# Fitting a minibinder to an ImmA/IrrE family metallo-endopeptidase

A binder for this site has to cover greasy side chains while satisfying the polar groups around them. The target, an ImmA/IrrE family metallo-endopeptidase from Cyanophyceae, offers a mostly helical surface where aromatic and aliphatic residues lie close to charged ones. Burying the former is rewarding, but burying the latter without a partner is costly.

Target sequence: MEWQAQYFASCLLMPKHILEEKRYKYDLTNWKDLYKMKDEFGVTISNLVHRLKSLNWIVHDPNSKQIYLGEAVPSRKKE

Starting binder, a helical minibinder of 84 residues: MSEAEAVRIFRRVFSSRRWRRLLRRFLRIKRRFLEERGISYSPEELFSYALEALREAAEEIPDSVLGRVFLRRSAPRLREILSQ

The two are predicted to dock like this:
Amino acid sequence: MEWQAQYFASCLLMPKHILEEKRYKYDLTNWKDLYKMKDEFGVTISNLVHRLKSLNWIVHDPNSKQIYLGEAVPSRKKE
Amino acid sequence: MSEAEAVRIFRRVFSSRRWRRLLRRFLRIKRRFLEERGISYSPEELFSYALEALREAAEEIPDSVLGRVFLRRSAPRLREILSQ
Repeated sequence: MEWQAQYFASCLLMPKHILEEKRYKYDLTNWKDLYKMKDEFGVTISNLVHRLKSLNWIVHDPNSKQIYLGEAVPSRKKE
Repeated sequence: MSEAEAVRIFRRVFSSRRWRRLLRRFLRIKRRFLEERGISYSPEELFSYALEALREAAEEIPDSVLGRVFLRRSAPRLREILSQ
């Protein structure tokens, strides 16, 4: 259950509604864009990747450089 | 789980200093977000926005008892920080 305390901290630092607002600015399959994005939240790249995986916004195998969009990723289109 | 168990988990993971530091980081992110959009806010409005975000984070926690404990213990600390 201690993982849920750490998950709560992640949700607090990277709130979903703020991630959704920032979504349109970044290509989530591009490492350079993810590094820029994590700086906006003041977290590590590992923190951000884990958060995005938990939201099912990305799929990333730690043994690979490749990042793919997950089923829950919001549209990139700004409206 | 019981509330006593949830409180023990909270205390094990979060020292008072770590928790305060986390909430300050969270507030910095929230302030930055509002200011990037040109949104004015009073201290009361910032607390209200922050409290809503705390509630949303607590609702992402699978165990509802643990989520409620996290929310209950965070909200007063948040107000304390904002009143400094």

All structures and binding effects here are computed, not measured, and may be mistaken.

At the outset, binder helices 1 and 4 lie by the target's N-terminal stretch. Helix 2 runs past target Leu12, Leu13 and Ile18, and helix 3 meets target Phe8, Cys11 and Leu12. Each step tests a mutation against the template, meaning the best design so far.

## Step 1: A53S

At a glance, A53S seems neutral for predicted binding. Binder Ala53, in helix 3, only grazes target His17, and serine merely brushes target Leu12. The added hydroxyl finds no evident partner, and the template stays as it is.

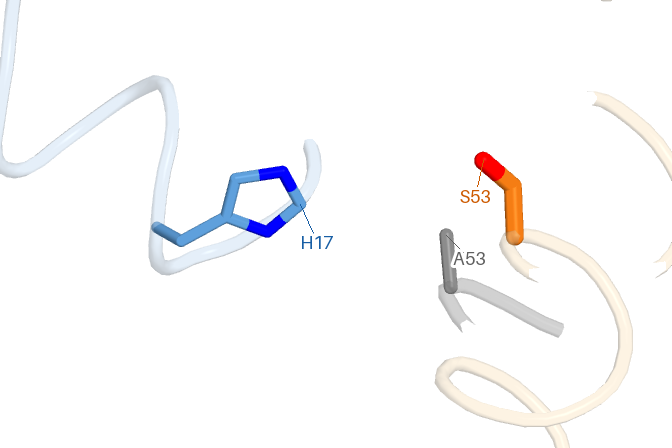
A53S beside target His17, with the old side chain in gray, the new one in orange and target residues in blue. Throughout, dashed lines are the polar contacts of just the one model drawn; the description keeps to bonds found in a majority of the models.

## Step 2: K30W

The K30W variant shows better predicted binding. Binder Lys30, in helix 2, makes a hydrogen bond to target His17. Tryptophan gives that up and rests against target Pro15 and Ile18. Covering these nonpolar side chains with a broad ring is probably worth more than a bond from a flexible lysine. K30W enters the template.

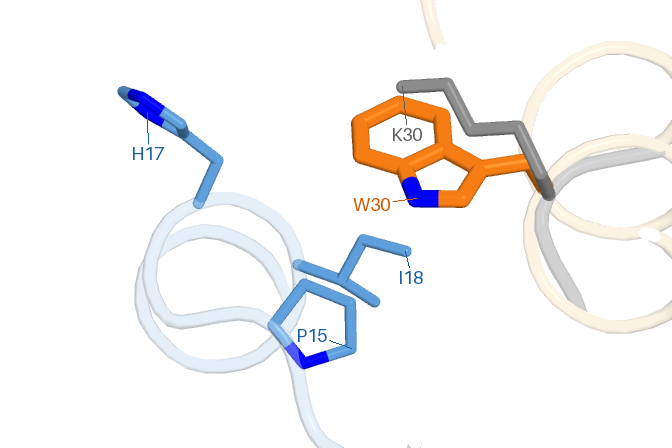
K30W with target Pro15, His17 and Ile18.

## Step 3: F33L

Should F33L be adopted, the target is expected to be held more weakly. Binder Phe33, further along helix 2, spans target Ile18 and Glu21, while leucine reaches only Ile18. Binder Trp30 gains contact with target His17, but that apparently cannot make up for the shorter reach. Phe33 stays.

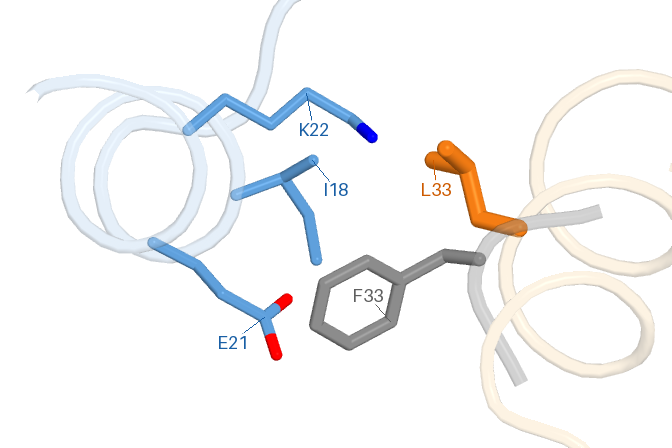
F33L with target Ile18, Glu21 and Lys22.

## Step 4: R32Q

Predicted affinity for the R32Q variant stays about the same. Binder Arg32, in helix 2, donates a hydrogen bond to the backbone of target Glu40, whereas glutamine makes no lasting contact. That bond may be worth little, or small packing shifts elsewhere may offset its loss. The template keeps Arg32.

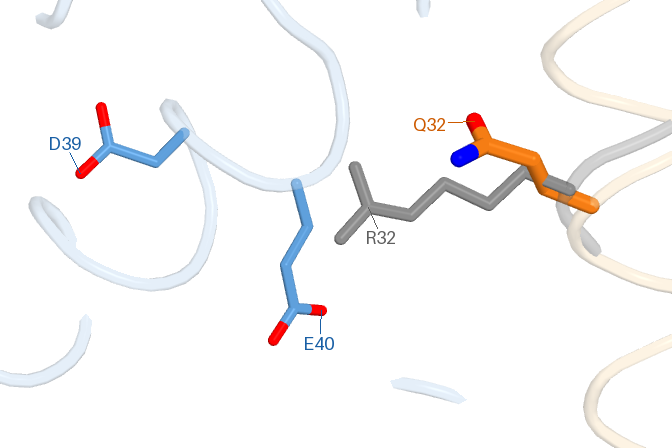
R32Q near target Asp39 and Glu40.

## Step 5: E60F

E60F appears to hurt predicted binding severely. Binder Glu60, in helix 3, lies against target Tyr7 and Cys11, hydrogen-bonds to Tyr7 and forms a salt bridge with target Arg51. The variant has no reliable modelled placement, so its contacts are unknown. Phenylalanine can supply neither polar interaction, which is a likely cause. Glu60 remains.

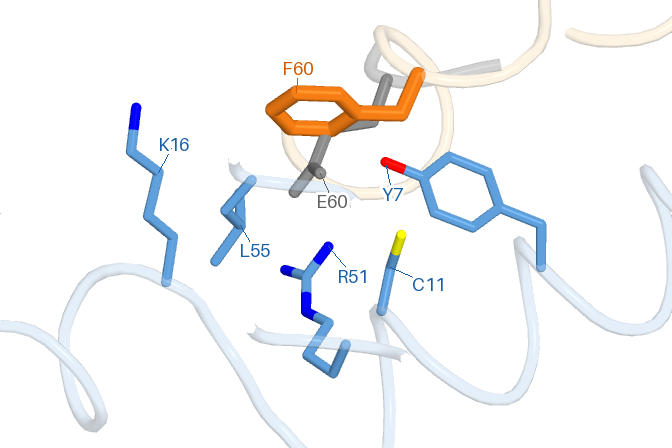
E60F laid onto the earlier design's pose, with target Tyr7, Cys11, Lys16, Arg51 and Leu55.

## Step 6: L54M

The L54M variant shows essentially unchanged predicted binding. Binder Leu54, in helix 3, sits against target Phe8 and Leu12, and methionine touches the same residues. A flexible hydrophobic side chain of similar size seems able to fill the same space. With nothing gained, Leu54 is retained.

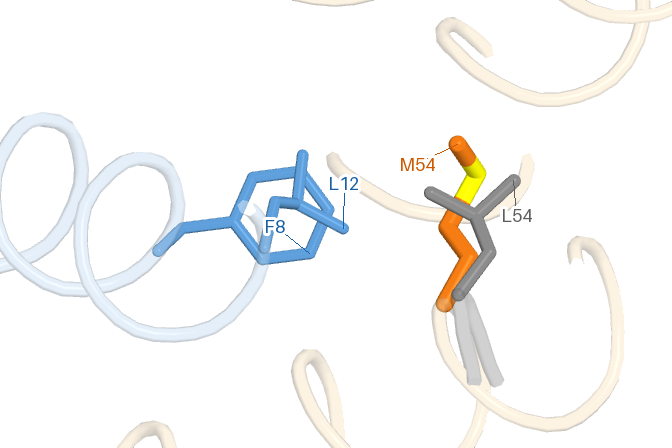
L54M with target Phe8 and Leu12.

## Step 7: I61L

With I61L, the target is expected to be held far more weakly. Binder Ile61, in the loop after helix 3, contacts target Gln4 and Phe8. Leucine meets target Trp3 and Tyr7 instead, and distant salt bridges break: binder Arg12 to target Glu2, and binder Glu36 to target Lys22. Moving a methyl branch seems enough to disturb how the whole binder sits. The mutation is dropped.

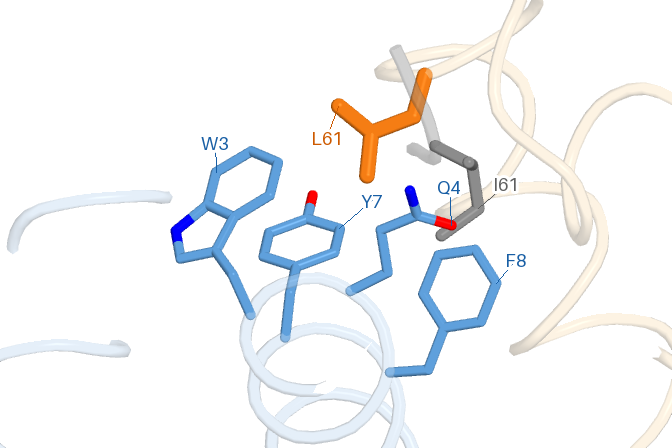
I61L with target Trp3, Gln4, Tyr7 and Phe8, the old binder laid onto the new pose.

## Step 8: I61V

Predicted affinity for the I61V variant goes up. Valine keeps isoleucine's contacts with target Gln4 and Phe8. Elsewhere, binder Ile29 gains target Pro15 and binder Trp30 gains target His17. A slightly different fit in this loop may let helix 2 settle more closely. I61V joins K30W in the template.

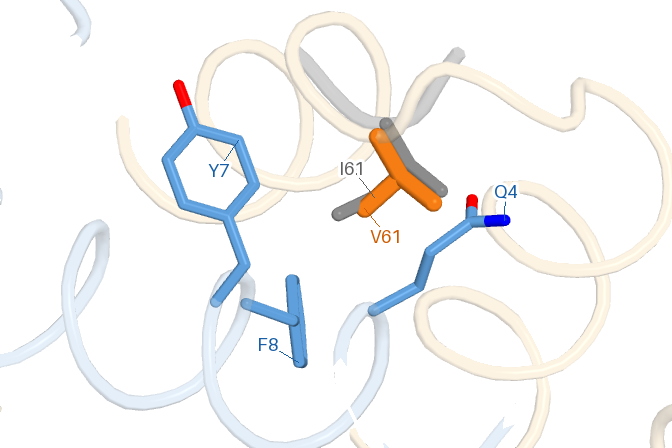
I61V with target Gln4, Tyr7 and Phe8.

## Step 9: F33L

On the updated template, F33L looks very damaging to predicted binding. Binder Phe33 still covers target Ile18 and Glu21, but with leucine the complex cannot be modelled with confidence. The direction agrees with step 3, suggesting that the ring's reach matters, although the contacts do not explain the larger penalty. Phe33 is kept.

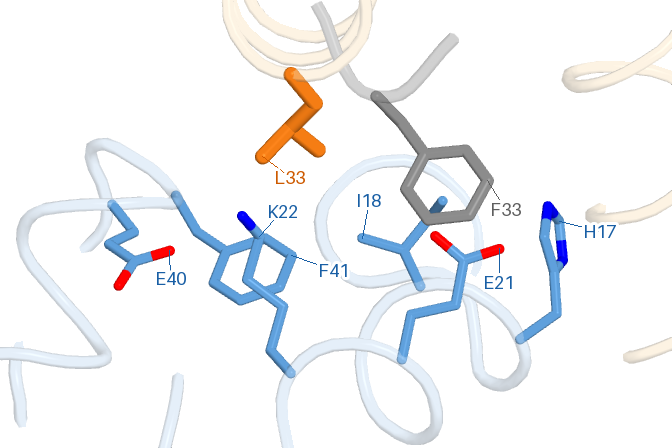
F33L with target His17, Ile18, Glu21, Lys22, Glu40 and Phe41.

## Step 10: I29F

The I29F variant shows poorer predicted binding. Binder Ile29, in helix 2, nestles against target Leu13 and Pro15. Phenylalanine contacts target Ile18 and Phe41 instead, and binder Glu36 loses its salt bridge to target Lys22. The ring may be too bulky for isoleucine's niche, nudging the helix aside. The template is unchanged.

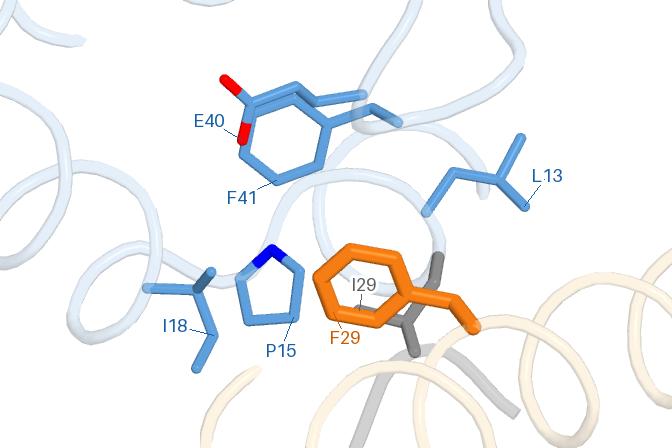
I29F with target Leu13, Pro15, Ile18, Glu40 and Phe41.

## Step 11: V61A

Should V61A be adopted, the predicted hold on the target becomes much weaker. Binder Val61 fits against target Gln4 and Phe8, while alanine only skims target Tyr7 and Phe8. Binder Trp19 and Leu54 also lose Phe8. Alanine is probably too small to support the hydrophobic cluster around that ring, and Val61 stays.

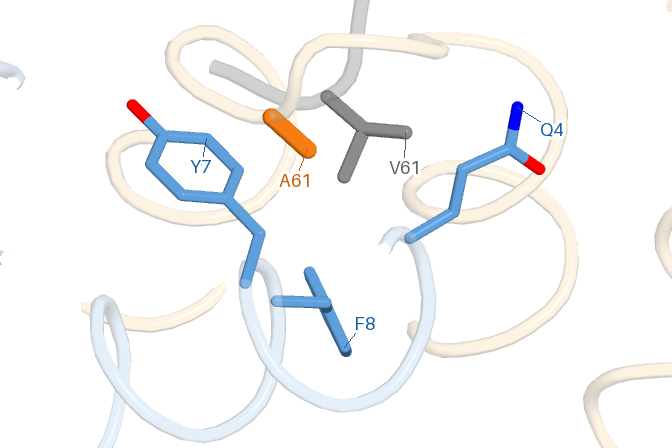
V61A with target Gln4, Tyr7 and Phe8.

## Step 12: A53S

Predicted affinity for the A53S variant goes up on the present template. Binder Ala53 has no persistent target contact here, and serine only lightly touches target Pro15, so the contacts do not explain the gain. Since the same mutation is neutral in step 1, its effect may depend on the mutations adopted in between. A53S is carried forward.

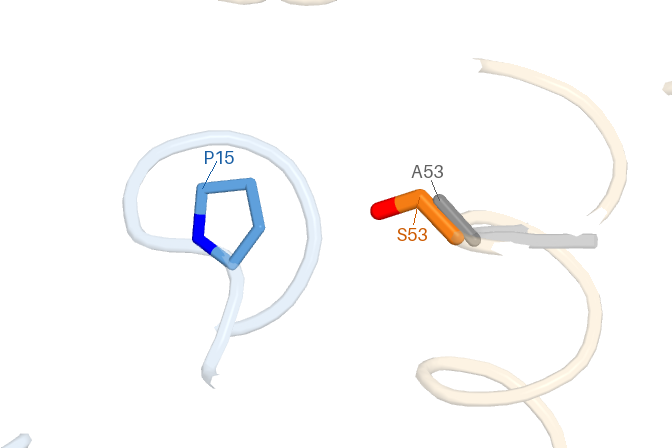
A53S near target Pro15.

## Step 13: V61M

V61M seems to leave predicted binding about where it is. Methionine preserves the contacts of binder Val61 with target Gln4 and Phe8 and adds target Tyr7. Isoleucine, valine and methionine all engage both Gln4 and Phe8, while leucine and alanine do not, suggesting that this pairing matters more than size or branching alone. The template keeps valine.

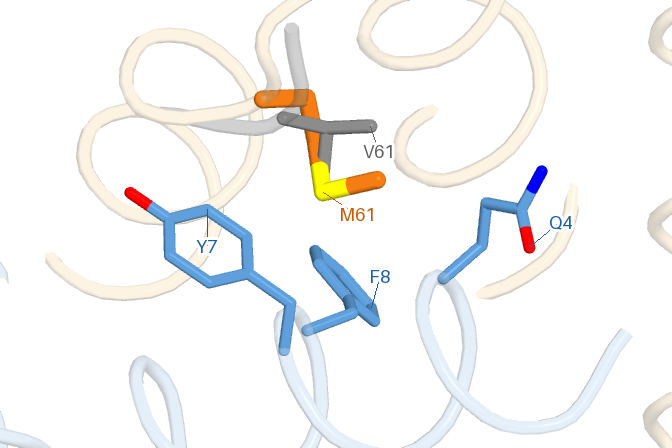
V61M with target Gln4, Tyr7 and Phe8.

## Step 14: L54P

The L54P variant shows much poorer predicted binding. Binder Leu54 covers target Phe8 and Leu12, and no trustworthy arrangement emerges for the proline variant. Proline lacks the backbone amide hydrogen that a helix needs and has little reach, so it plausibly both distorts helix 3 and uncovers the patch. It is not adopted.

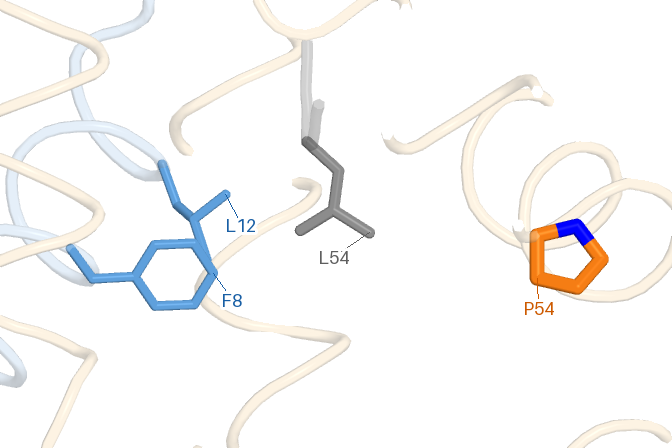
L54P laid onto the earlier design's pose, with target Phe8 and Leu12.

## Step 15: R73L

With R73L, the target is expected to be held more tightly. Neither arginine nor leucine at this position in binder helix 4 makes a sustained target contact. However, binder Phe10, in helix 1, now reaches target Phe8. The effect is presumably indirect, perhaps through altered packing between the binder's own helices. R73L enters the template.

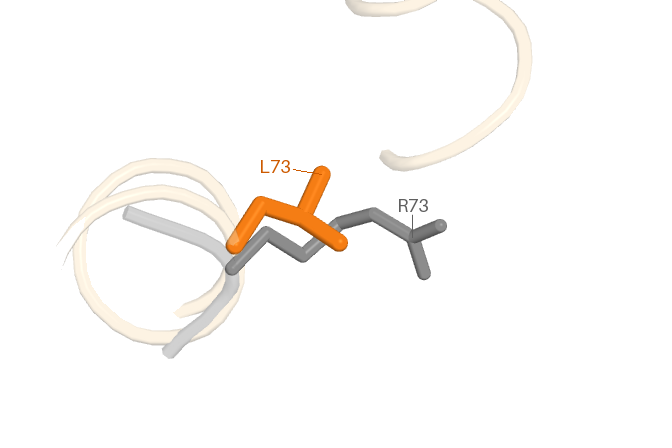
R73L, with no target residue close enough to be drawn.

## Step 16: P62Y

Predicted affinity for the P62Y variant goes down. Binder Pro62, in the loop after helix 3, touches target Trp3 and Gln4, and tyrosine keeps only Trp3. Binder Phe70 also loses Gln4, and binder Phe10 loses target Phe8. Proline's rigidity probably helps shape this loop around the target helix, so it stays.

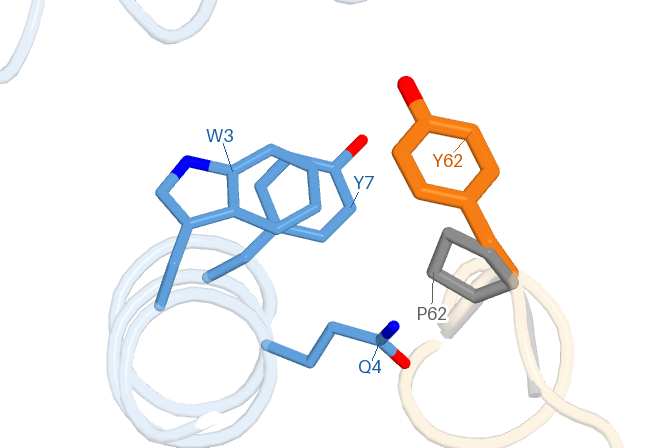
P62Y with target Trp3, Gln4 and Tyr7.

## Step 17: L54F

L54F appears to hurt predicted binding badly. Phenylalanine contacts target Phe8 and Leu12 just as binder Leu54 does, but other contacts suffer: binder Phe10 loses Phe8, Leu22 loses Leu12, and Ile9 loses target Glu2. Because methionine is tolerated here, the likely trouble is a wide, rigid ring crowding its neighbours. Leu54 remains.

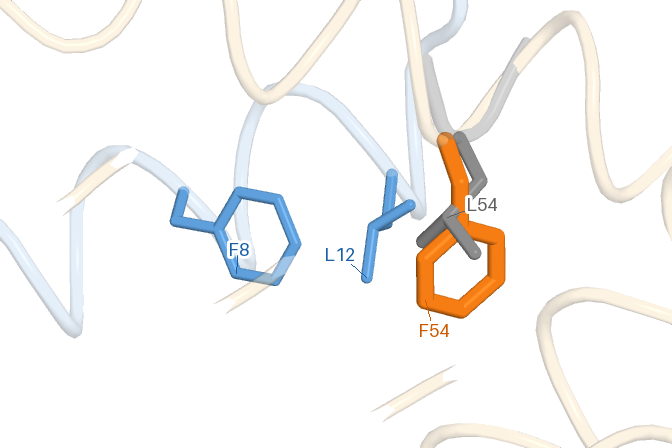
L54F with target Phe8 and Leu12.

## Step 18: E56R

The E56R variant shows far poorer predicted binding. Binder Glu56, in helix 3, rests against target His17 and hydrogen-bonds to it. Arginine keeps the contact without the bond, and binder Met1 and Ile9 pull away from the target's N-terminus. Replacing a negative acceptor with a positive donor probably suits this histidine poorly. Glu56 is retained.

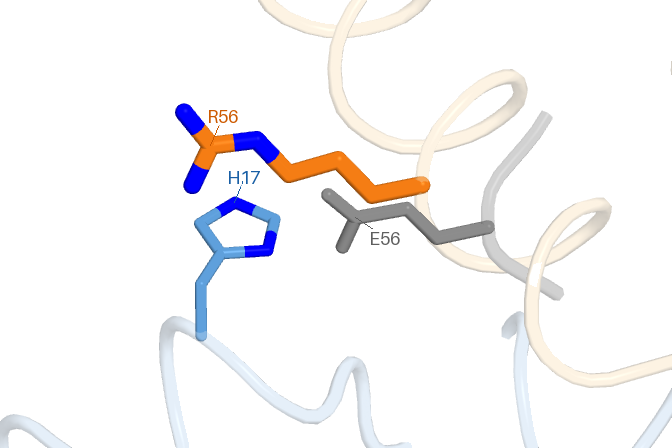
E56R with target His17.

## Step 19: F14L

Should F14L be adopted, the target is predicted to be held more weakly. Binder Phe14, in the loop after helix 1, covers target Ala5 and Ala9, whereas leucine makes no stable contact. Binder Trp19 also loses target Leu12, and binder Val61 loses target Gln4. Alanines leave a shallow surface that a long, flat ring seems better able to reach. Phe14 stays.

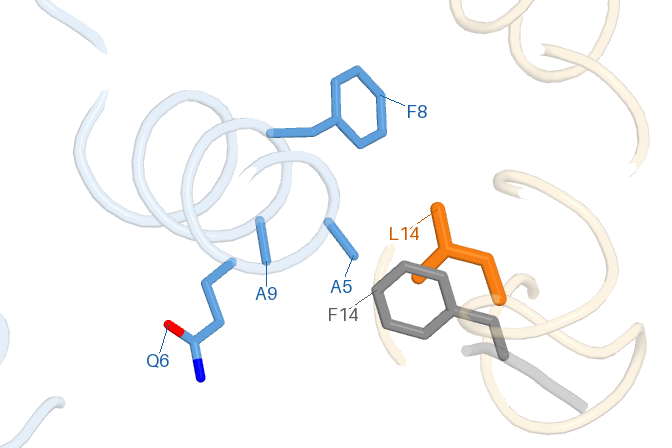
F14L with target Ala5, Gln6, Phe8 and Ala9.

## The resulting design

The best design overall is the template from step 15, carrying K30W+A53S+I61V+R73L. Its predicted binding is far better than that of the starting binder, and its interface is modelled with confidence.

Final binder sequence: MSEAEAVRIFRRVFSSRRWRRLLRRFLRIWRRFLEERGISYSPEELFSYALESLREAAEEVPDSVLGRVFLRLSAPRLREILSQ

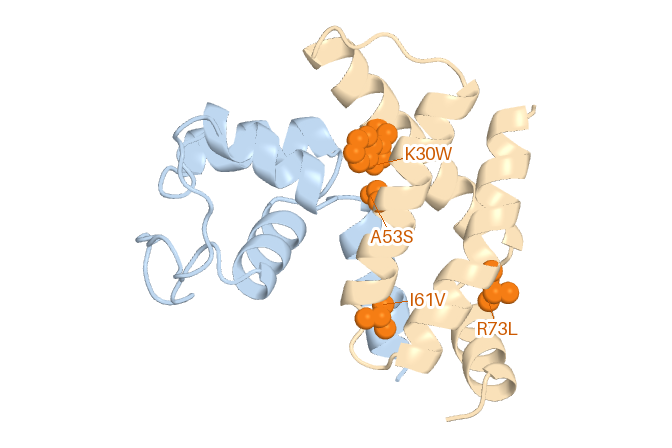
The whole final complex, with the target in pale blue, the binder in pale orange and the side chains that differ from the start as orange spheres.

## What this target wants from a binder

The predictions favor a close hydrophobic fit around target Phe8 and Leu12. Binder position 54 suits leucine or methionine, and position 61 suits valine or methionine, touching both target Gln4 and Phe8. Pro62 beside it is best left alone.

Aromatic rings are favored where there is surface to span: binder Phe14 over target Ala5 and Ala9, Trp30 over target Pro15, His17 and Ile18, and Phe33 over target Ile18 and Glu21. At the polar border, the predictions favor binder Glu56 facing target His17 and binder Glu60 facing target Arg51. Binder Ser53 and Leu73 also help in the models, with little or no direct contact.

The changes to avoid, on these predictions, are phenylalanine at binder positions 29, 54 or 60, proline at 54, arginine at 56, leucine or alanine at 61, tyrosine at 62, and leucine in place of the rings at 14 and 33.